Nanobody edits against TonB from Burkholderiales

The surface in question was a patch of beta strands and neighbouring loops on TonB, an energy transducer from Burkholderiales. The binder, a nanobody of 125 residues, covered it mainly with its CDR2 and CDR3 loops. All structures and outcomes here were computed, and none was tested in the laboratory.

Target sequence: MTEGQVQYVRQPTPAFPSISRRLGESGKVVVGIYFSADGFAKRVVLQQSSGFDRLDKAALDAAITAQVTPIRRPGANAETMYLLAAPFNFVLN

Starting nanobody: QVQLVESGGGVVQPGRSLRLSCAASGSVSSIVDMGWYRQAPGKQRELVASIMISSGVTNYADSVKGRFTISRDNSKNTMYLQMNSLKPEDTAVYYCYADVPIGELGLFLIVNRYWGQGTQVTVSS

The predicted pose of the binder on its target:
Amino acid sequence: MTEGQVQYVRQPTPAFPSISRRLGESGKVVVGIYFSADGFAKRVVLQQSSGFDRLDKAALDAAITAQVTPIRRPGANAETMYLLAAPFNFVLN
Amino acid sequence: QVQLVESGGGVVQPGRSLRLSCAASGSVSSIVDMGWYRQAPGKQRELVASIMISSGVTNYADSVKGRFTISRDNSKNTMYLQMNSLKPEDTAVYYCYADVPIGELGLFLIVNRYWGQGTQVTVSS
């Protein structure tokens, strides 16, 4: 690991909603996760919908639990956040 | 790098409408997220509405869903908040914000948030 690299401490893994599985719902959700410098997810926003509200909610619920290693960057201020576009694929077997 | 100027606030009676504008200047082509917060006396600033610039996806506070609509005019670099069916509890100073990338760190965009100076909305009979 090189200095300045950021890694997941807690990688978000959404639960596939049972109702969605029964109804055959699937797709990709992209969630924007805003991390503070201490590595905690502070805000999540939907950037791309799967077309299914249940899948989108499952992704958002998982995303807010994300945690990364603390981020050190010279010149950052209290308004600085670290935005990750996190994809969540809901695939039916 | 980005300057934001709000307008459109005022005093109105309950049930009426107002339209807020937020004109952005500077490095506006790099904005990734814009929206509105509000702060009532004695309360913390709260998110009202946001729009993701690339996808057009909007987010709203539950208290304003169905009454407020956020929109953007790309040709004028102006964001709007249409506020219908105003209630006394909507009384607050409304602030626009914009999130602007200032760099990258691995897969992260490093963003700073810029704020406007606010516009007062007062809903009273």

Numbering ran sequentially along each chain, without an antibody scheme. At the start, the binder's Leu109 and Val111 made backbone hydrogen bonds to the target strand bearing Leu83 and Met81. Each round edited the nanobody and compared the result with the parent, the best design so far.

Round 1. Leu105Pro/Phe108Leu/Leu109Tyr altered CDR3. Leu105 had grazed the target, Phe108 had nestled among target Val6, Phe35, Val68, Tyr82 and Leu84, and Leu109 had paired with target Leu83. The variant ranked far worse. No reliable binding arrangement emerged, so the damage could not be traced to one edit.

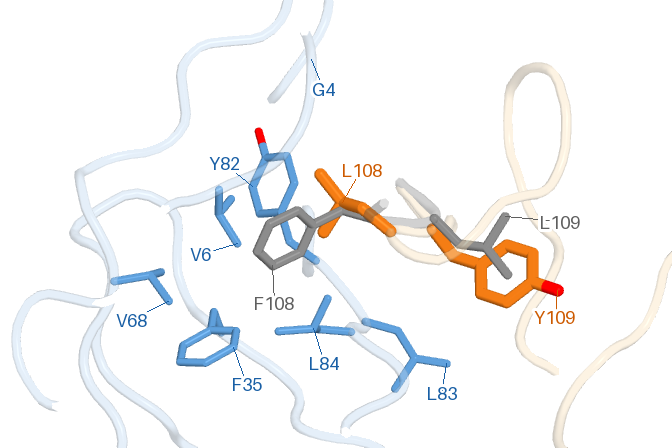
Phe108Leu and Leu109Tyr near target Val6, Tyr82 and Leu83, with old side chains gray, new ones orange and target residues blue. Dashes in these pictures mark polar contacts in a single prediction; the discussion ignores those that don't recur across predictions.

Round 2. Ser50Val replaced a CDR2 serine that had no lasting target contact. Predicted affinity rose, and this became the parent. Val50 rested on target Val45, while binder Val57 reached target Gln47 and binder Asn59 engaged Val45 and the Leu46 backbone. A small hydrophobic group probably helped seat CDR2 on this strand.

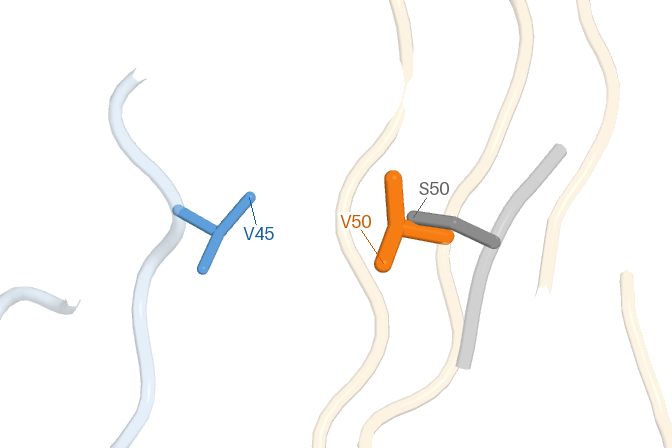
Ser50Val beside target Val45.

Round 3. Leu107Asp/Phe108Ser/Asn112Pro changed CDR3 residues that had touched, respectively, target Glu3, the hydrophobic pocket around Tyr82, and Thr80. The design ranked far lower. All three replacements only skimmed the target, and several CDR2 contacts vanished. Polar side chains were plausibly a poor match for the pocket, and proline could not reproduce the hydrogen bond to Thr80.

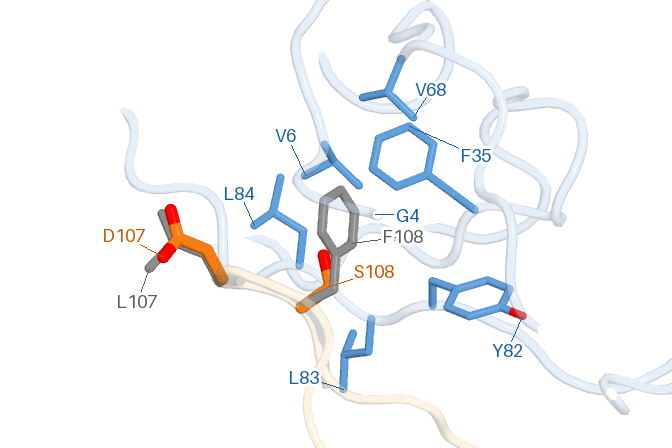
Phe108Ser and Leu107Asp near target Val6, Tyr82 and Leu84.

Round 4. In Asp33Glu/Leu107Gly/Leu109Ile, the CDR1 aspartate had hydrogen-bonded to target Tyr34, and the leucines had leaned on target Glu3 and Leu83. Predicted affinity fell. Glu33 kept its hydrogen bond and formed a salt bridge with target Arg43, but Gly107 offered little contact and Ile109 retained only the backbone bond. Lost packing may have outweighed the charge pair.

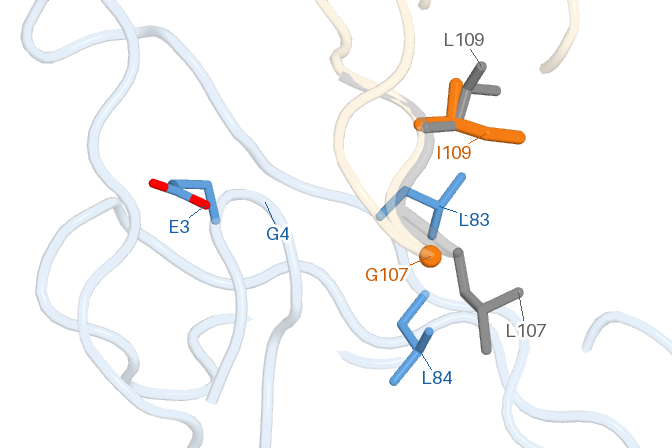
Leu109Ile and Leu107Gly near target Glu3 and Leu83.

Round 5. Met52Gln/Asn59Lys/Asn112Ser edited a methionine lying on target Val45 and Gln47, and asparagines bonded to the target's Leu46 backbone and Thr80. The combination was predicted to be deleterious. Gln52 held only Val45, and neither Lys59 nor Ser112 found a stable partner. The missing hydrogen bonds and looser CDR2 packing were likely causes.

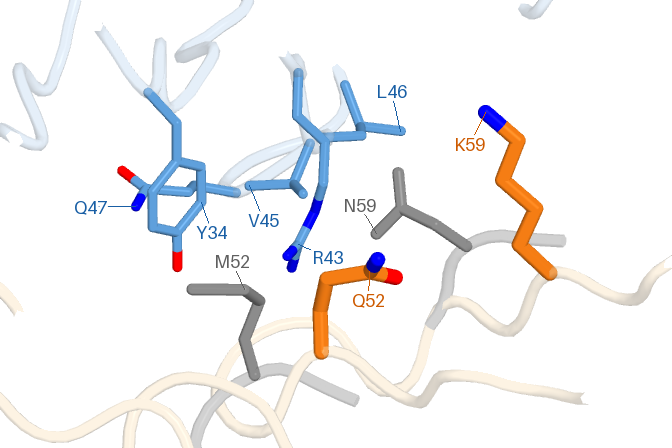
Met52Gln and Asn59Lys near target Val45, Leu46 and Gln47.

Round 6. Val57Ile/Gly103Glu enlarged a CDR2 valine resting on target Leu46 and Gln47, and added charge at a CDR3 glycine without steady contacts. This ranked worse. Ile57 traded Gln47 for Gln48, and Glu103 formed a salt bridge with target Arg73. Losing glycine's backbone freedom may have cost more than the bridge returned.

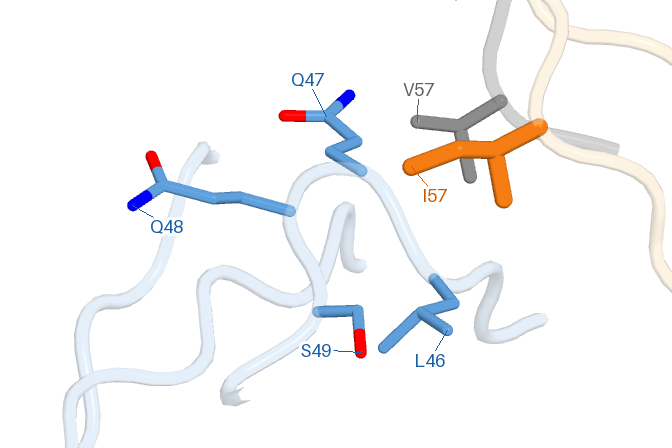
Val57Ile beside target Leu46, Gln47 and Gln48.

Round 7. Asn59Leu/Gly106Tyr/Leu109Trp replaced the binder's hydrogen-bond partner for target Leu46, a glycine brushing target Gly4, and the leucine on target Leu83. Predicted affinity fell sharply, and the complex had no dependable structure. The large rings may have crowded CDR3, but there were no contacts to confirm it.

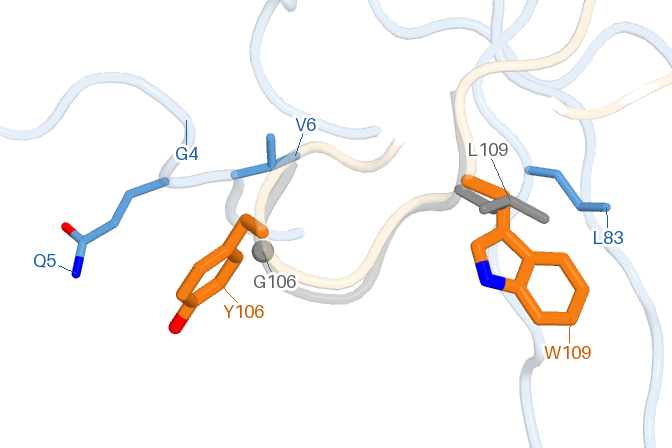
Leu109Trp and Gly106Tyr near target Gly4, Val6 and Leu83.

Round 8. Gly103Tyr/Leu107Phe/Ile110Leu involved the free glycine, the leucine on target Glu3, and an isoleucine against target Arg73 and Tyr82. The result ranked far below the parent. Tyr103 bonded to Arg73, but Phe107 made scant contact, Leu110 moved from Arg73 to Thr80, and binder Leu109 stopped packing on target Leu83. The added bulk perhaps distorted the loop.

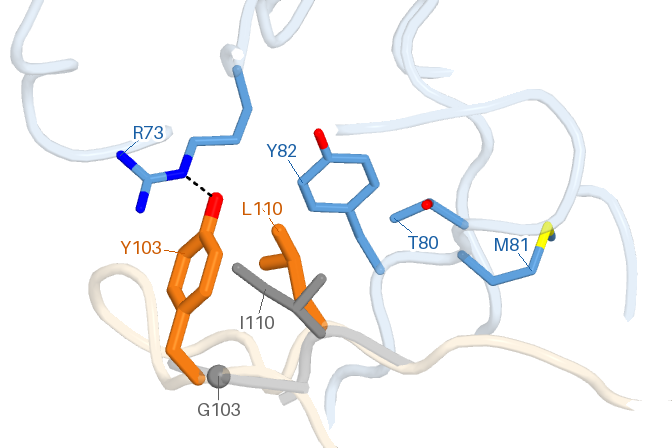
Ile110Leu and Gly103Tyr near target Arg73, Thr80 and Tyr82.

Round 9. Ser55Tyr/Asn112Ser changed a CDR2 serine at the fringe of target Gln47 and the asparagine bonded to target Thr80. It ranked lower. Tyr55 gained no real contact, and Ser112 merely brushed target Glu79. As in round 5, serine seemed too short to hold Thr80.

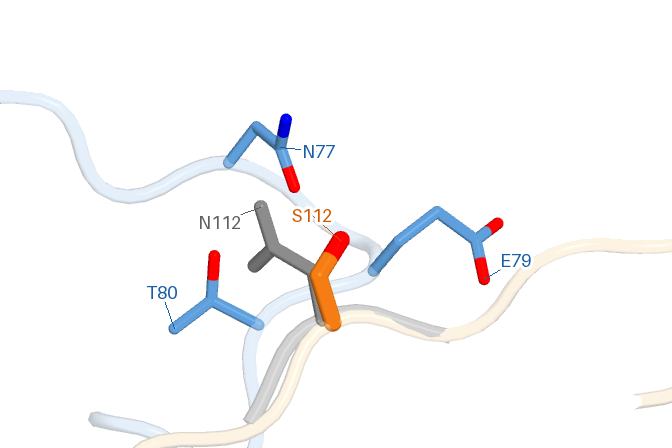
Asn112Ser near target Asn77, Glu79 and Thr80.

Round 10. In Gly103Ser/Val111Ile, the glycine had been unengaged, while the valine had lain against target Tyr34 and Met81. The pair was predicted to be deleterious. Ser103 bonded to target Arg73 and Ile111 additionally reached target Leu83, yet binder Asn112 lost its bond to Thr80. The new contacts apparently did not compensate.

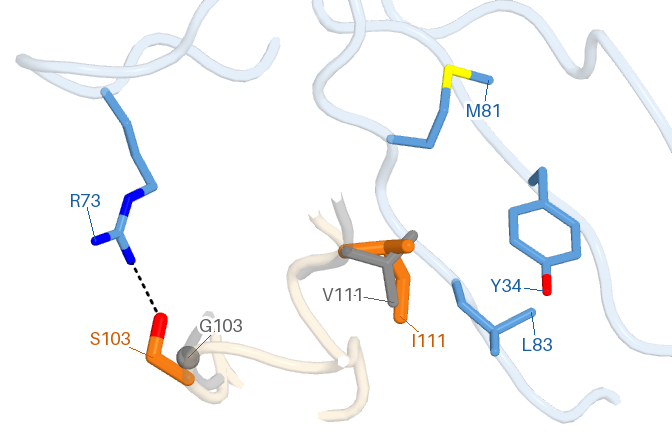
Val111Ile and Gly103Ser near target Tyr34, Arg73 and Met81.

Round 11. Asp33Ser/Asn59Pro replaced the binder residues hydrogen-bonded to target Tyr34 and the Leu46 backbone. Predicted affinity dropped steeply. Ser33 preserved its bond, whereas Pro59 only rested on Leu46. That made proline the likelier culprit, although neither edit was tested alone.

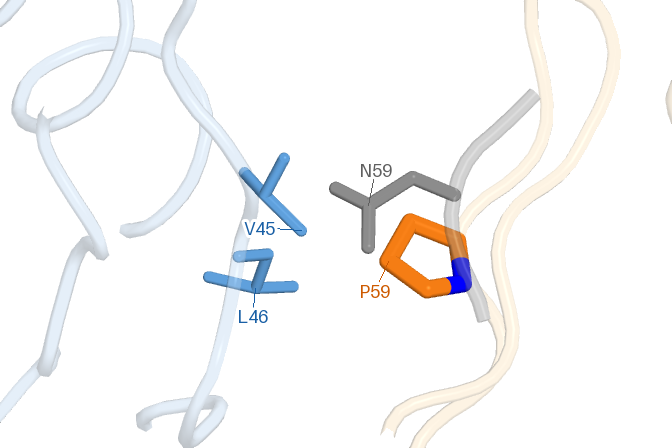
Asn59Pro beside target Val45 and Leu46.

Round 12. Leu107Ile/Leu109Gln changed the leucines on target Glu3 and Leu83. The edits were predicted to be about neutral, and the parent stayed. Ile107 shifted onto target Val6 and Leu84, while Gln109 kept the backbone bond without the side-chain packing. Gain and loss may have cancelled.

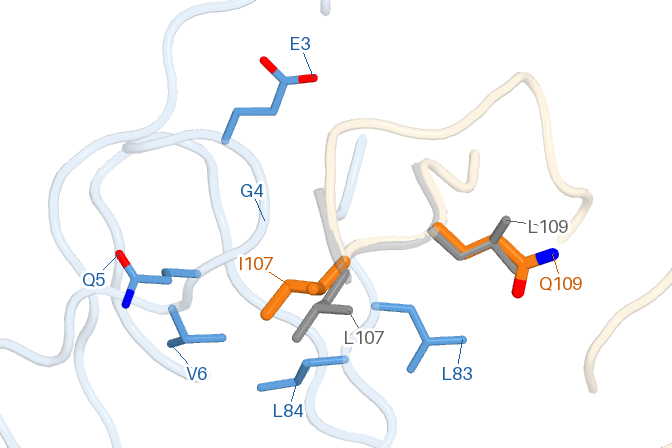
Leu107Ile and Leu109Gln near target Val6, Leu83 and Leu84.

Round 13. Gly103Leu/Val111Thr altered the unengaged glycine and the valine on target Tyr34 and Met81. The variant ranked worse. Leu103 touched target Arg73, Thr111 lost its packing on Met81, and binder Asn59 released the Leu46 backbone. Every replacement of Gly103 had reached Arg73 in a lower-ranked design, suggesting that glycine suited the loop, though other edits always came along.

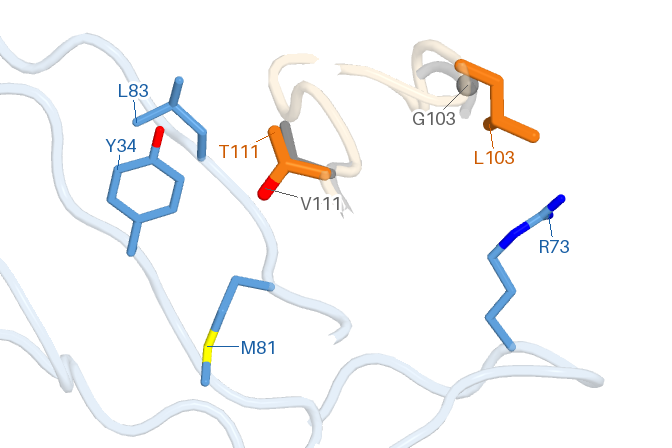
Val111Thr and Gly103Leu near target Tyr34, Arg73 and Met81.

Round 14. Phe108Leu, alone, shrank the side chain in the target's hydrophobic pocket. The ranking hardly moved, and the parent was retained. Leu108 kept target Val6, Tyr82 and Leu84, exchanging Phe35 and Val68 for Ile71. The pocket apparently needed no aromatic ring, so this edit alone was unlikely to explain round 1.

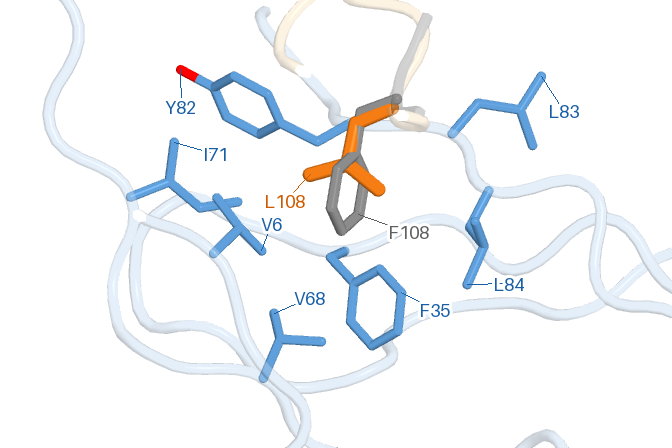
Phe108Leu among target Val6, Phe35, Ile71, Tyr82 and Leu84.

Round 15. Asp33Leu removed the CDR1 carboxylate bonded to target Tyr34. Predicted affinity declined. Leu33 and binder Asp99 both pressed against Tyr34, but neither hydrogen-bonded to it. The tyrosine probably preferred to keep a polar partner.

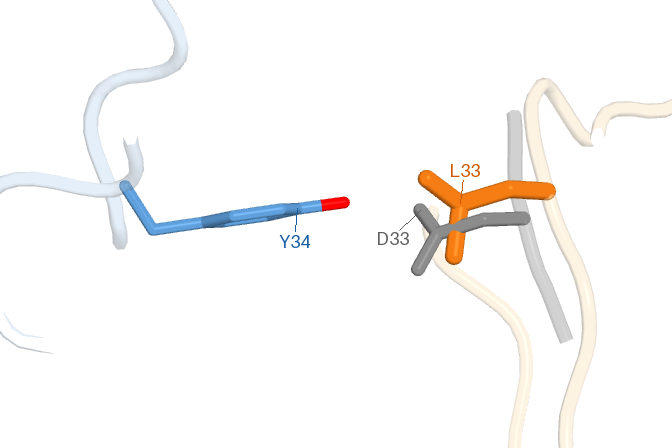
Asp33Leu beside target Tyr34.

Round 16. Pro101Asn/Phe108Leu/Asn112Asp changed a CDR3 proline without steady contacts, the pocket phenylalanine, and the partner of target Thr80. The set was predicted to be beneficial and became the parent. Asn101 remained unengaged, Leu108 occupied the pocket, Asp112 held Thr80, and binder Ser55 gained a bond to the target's Gln47 backbone. Since Phe108Leu alone had been neutral, the other edits probably contributed, but their shares were unresolved.

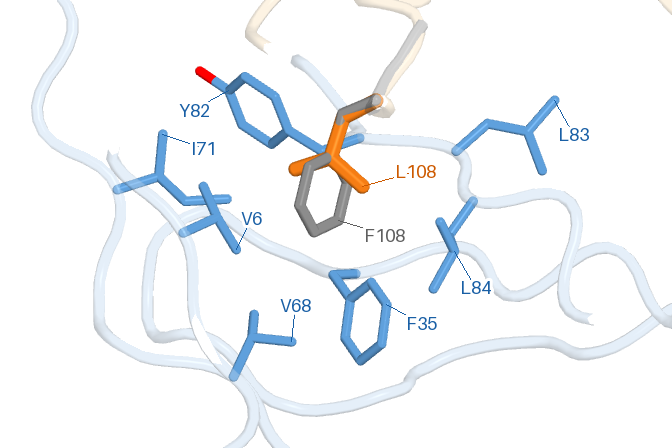
Phe108Leu among target Val6, Tyr82 and Leu84.

Round 17. Tyr97Ala/Leu108Ile/Ile110Leu edited a tyrosine by now only grazing target Arg43, the pocket leucine, and the isoleucine on target Arg73 and Tyr82. Predicted affinity was essentially unchanged, so the edits were not kept. Ala97 made no steady contact, Ile108 kept the same partners, and Leu110 added target Thr80. Similar hydrophobic side chains seemed interchangeable here.

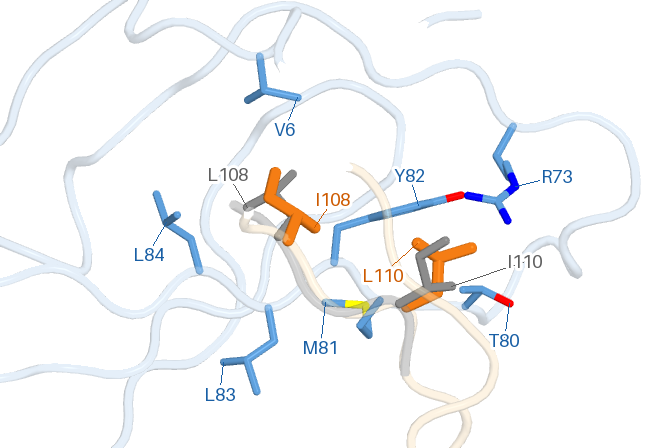
Leu108Ile and Ile110Leu near target Val6, Arg73 and Tyr82.

Round 18. Asp33Ala/Thr58Ala trimmed the aspartate bonded to target Tyr34 and a CDR2 threonine with no stable contact. The design ranked higher and became the parent. Neither alanine did much directly, but binder Asp99 now both packed against Tyr34 and hydrogen-bonded to it. Alanine may have allowed a handover that leucine had not, although Thr58Ala could also have mattered.

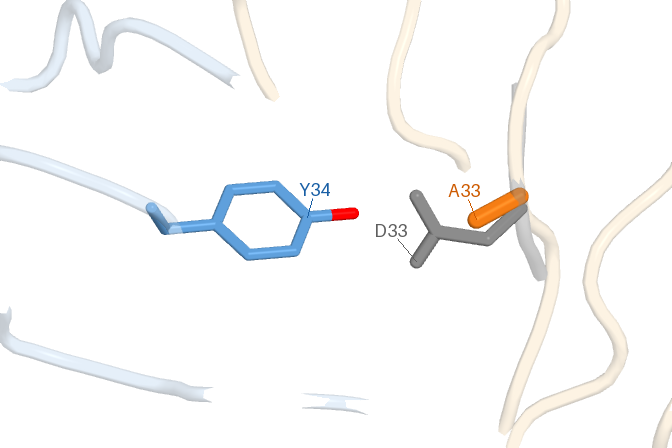
Asp33Ala beside target Tyr34.

Round 19. Met52Tyr/Arg113Gln replaced the methionine spanning target Val45 and Gln47 and a CDR3 arginine close to the like charge of target Arg43. Predicted affinity fell. Gln113 removed that repulsion, but Tyr52 touched only Gln47. As in round 5, flexible methionine may have spanned the strand better than its replacement.

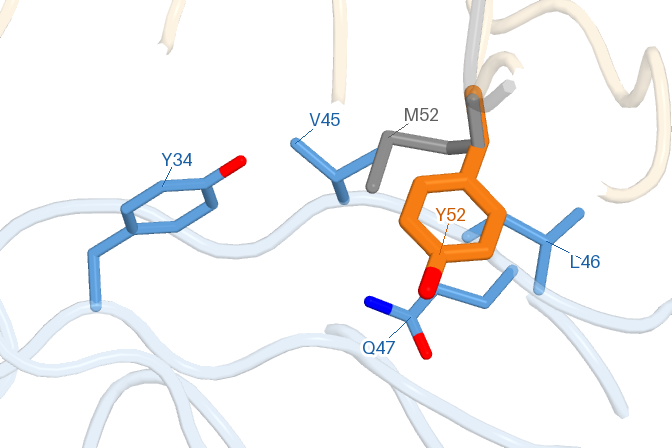
Met52Tyr near target Val45 and Gln47.

The best design was that of round 18, carrying Asp33Ala/Ser50Val/Thr58Ala/Pro101Asn/Phe108Leu/Asn112Asp. It ranked far better than the start, and its interface was predicted with confidence.

Final nanobody: QVQLVESGGGVVQPGRSLRLSCAASGSVSSIVAMGWYRQAPGKQRELVAVIMISSGVANYADSVKGRFTISRDNSKNTMYLQMNSLKPEDTAVYYCYADVNIGELGLLLIVDRYWGQGTQVTVSS

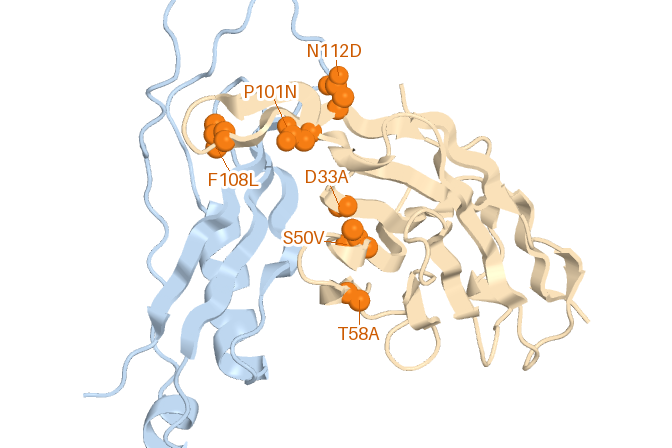
The final complex, with the target pale blue, the binder pale orange and side chains differing from the start as orange spheres.

For this target, the predictions favored a CDR3 that paired its backbone with the target's Met81 and Leu83 through binder Val111 and Leu109. They favored leucine, isoleucine or phenylalanine at binder position 108, against target Val6, Tyr82 and Leu84, and an aliphatic residue at 110, against Arg73 and Tyr82. Aspartate or asparagine at 112 suited target Thr80, and target Tyr34 did best with a hydrogen-bond partner, finally Asp99 alongside a small Ala33.

In CDR2, the predictions favored Met52 and Val57 on the target strand from Val45 to Gln47, with Ser55 and Asn59 bonded to its backbone. Val50 was the only gain shown by a single edit, although its own contact did not persist in the final design.

The predictions argued against leucine at binder position 33. With less certainty, because the edits came in groups, they also disfavored replacing Gly103, Met52 or Asn59, large rings at 106, 107 or 109, serine at 108, and serine or proline at 112. Added salt bridges did not rescue designs that gave up packing or loop flexibility.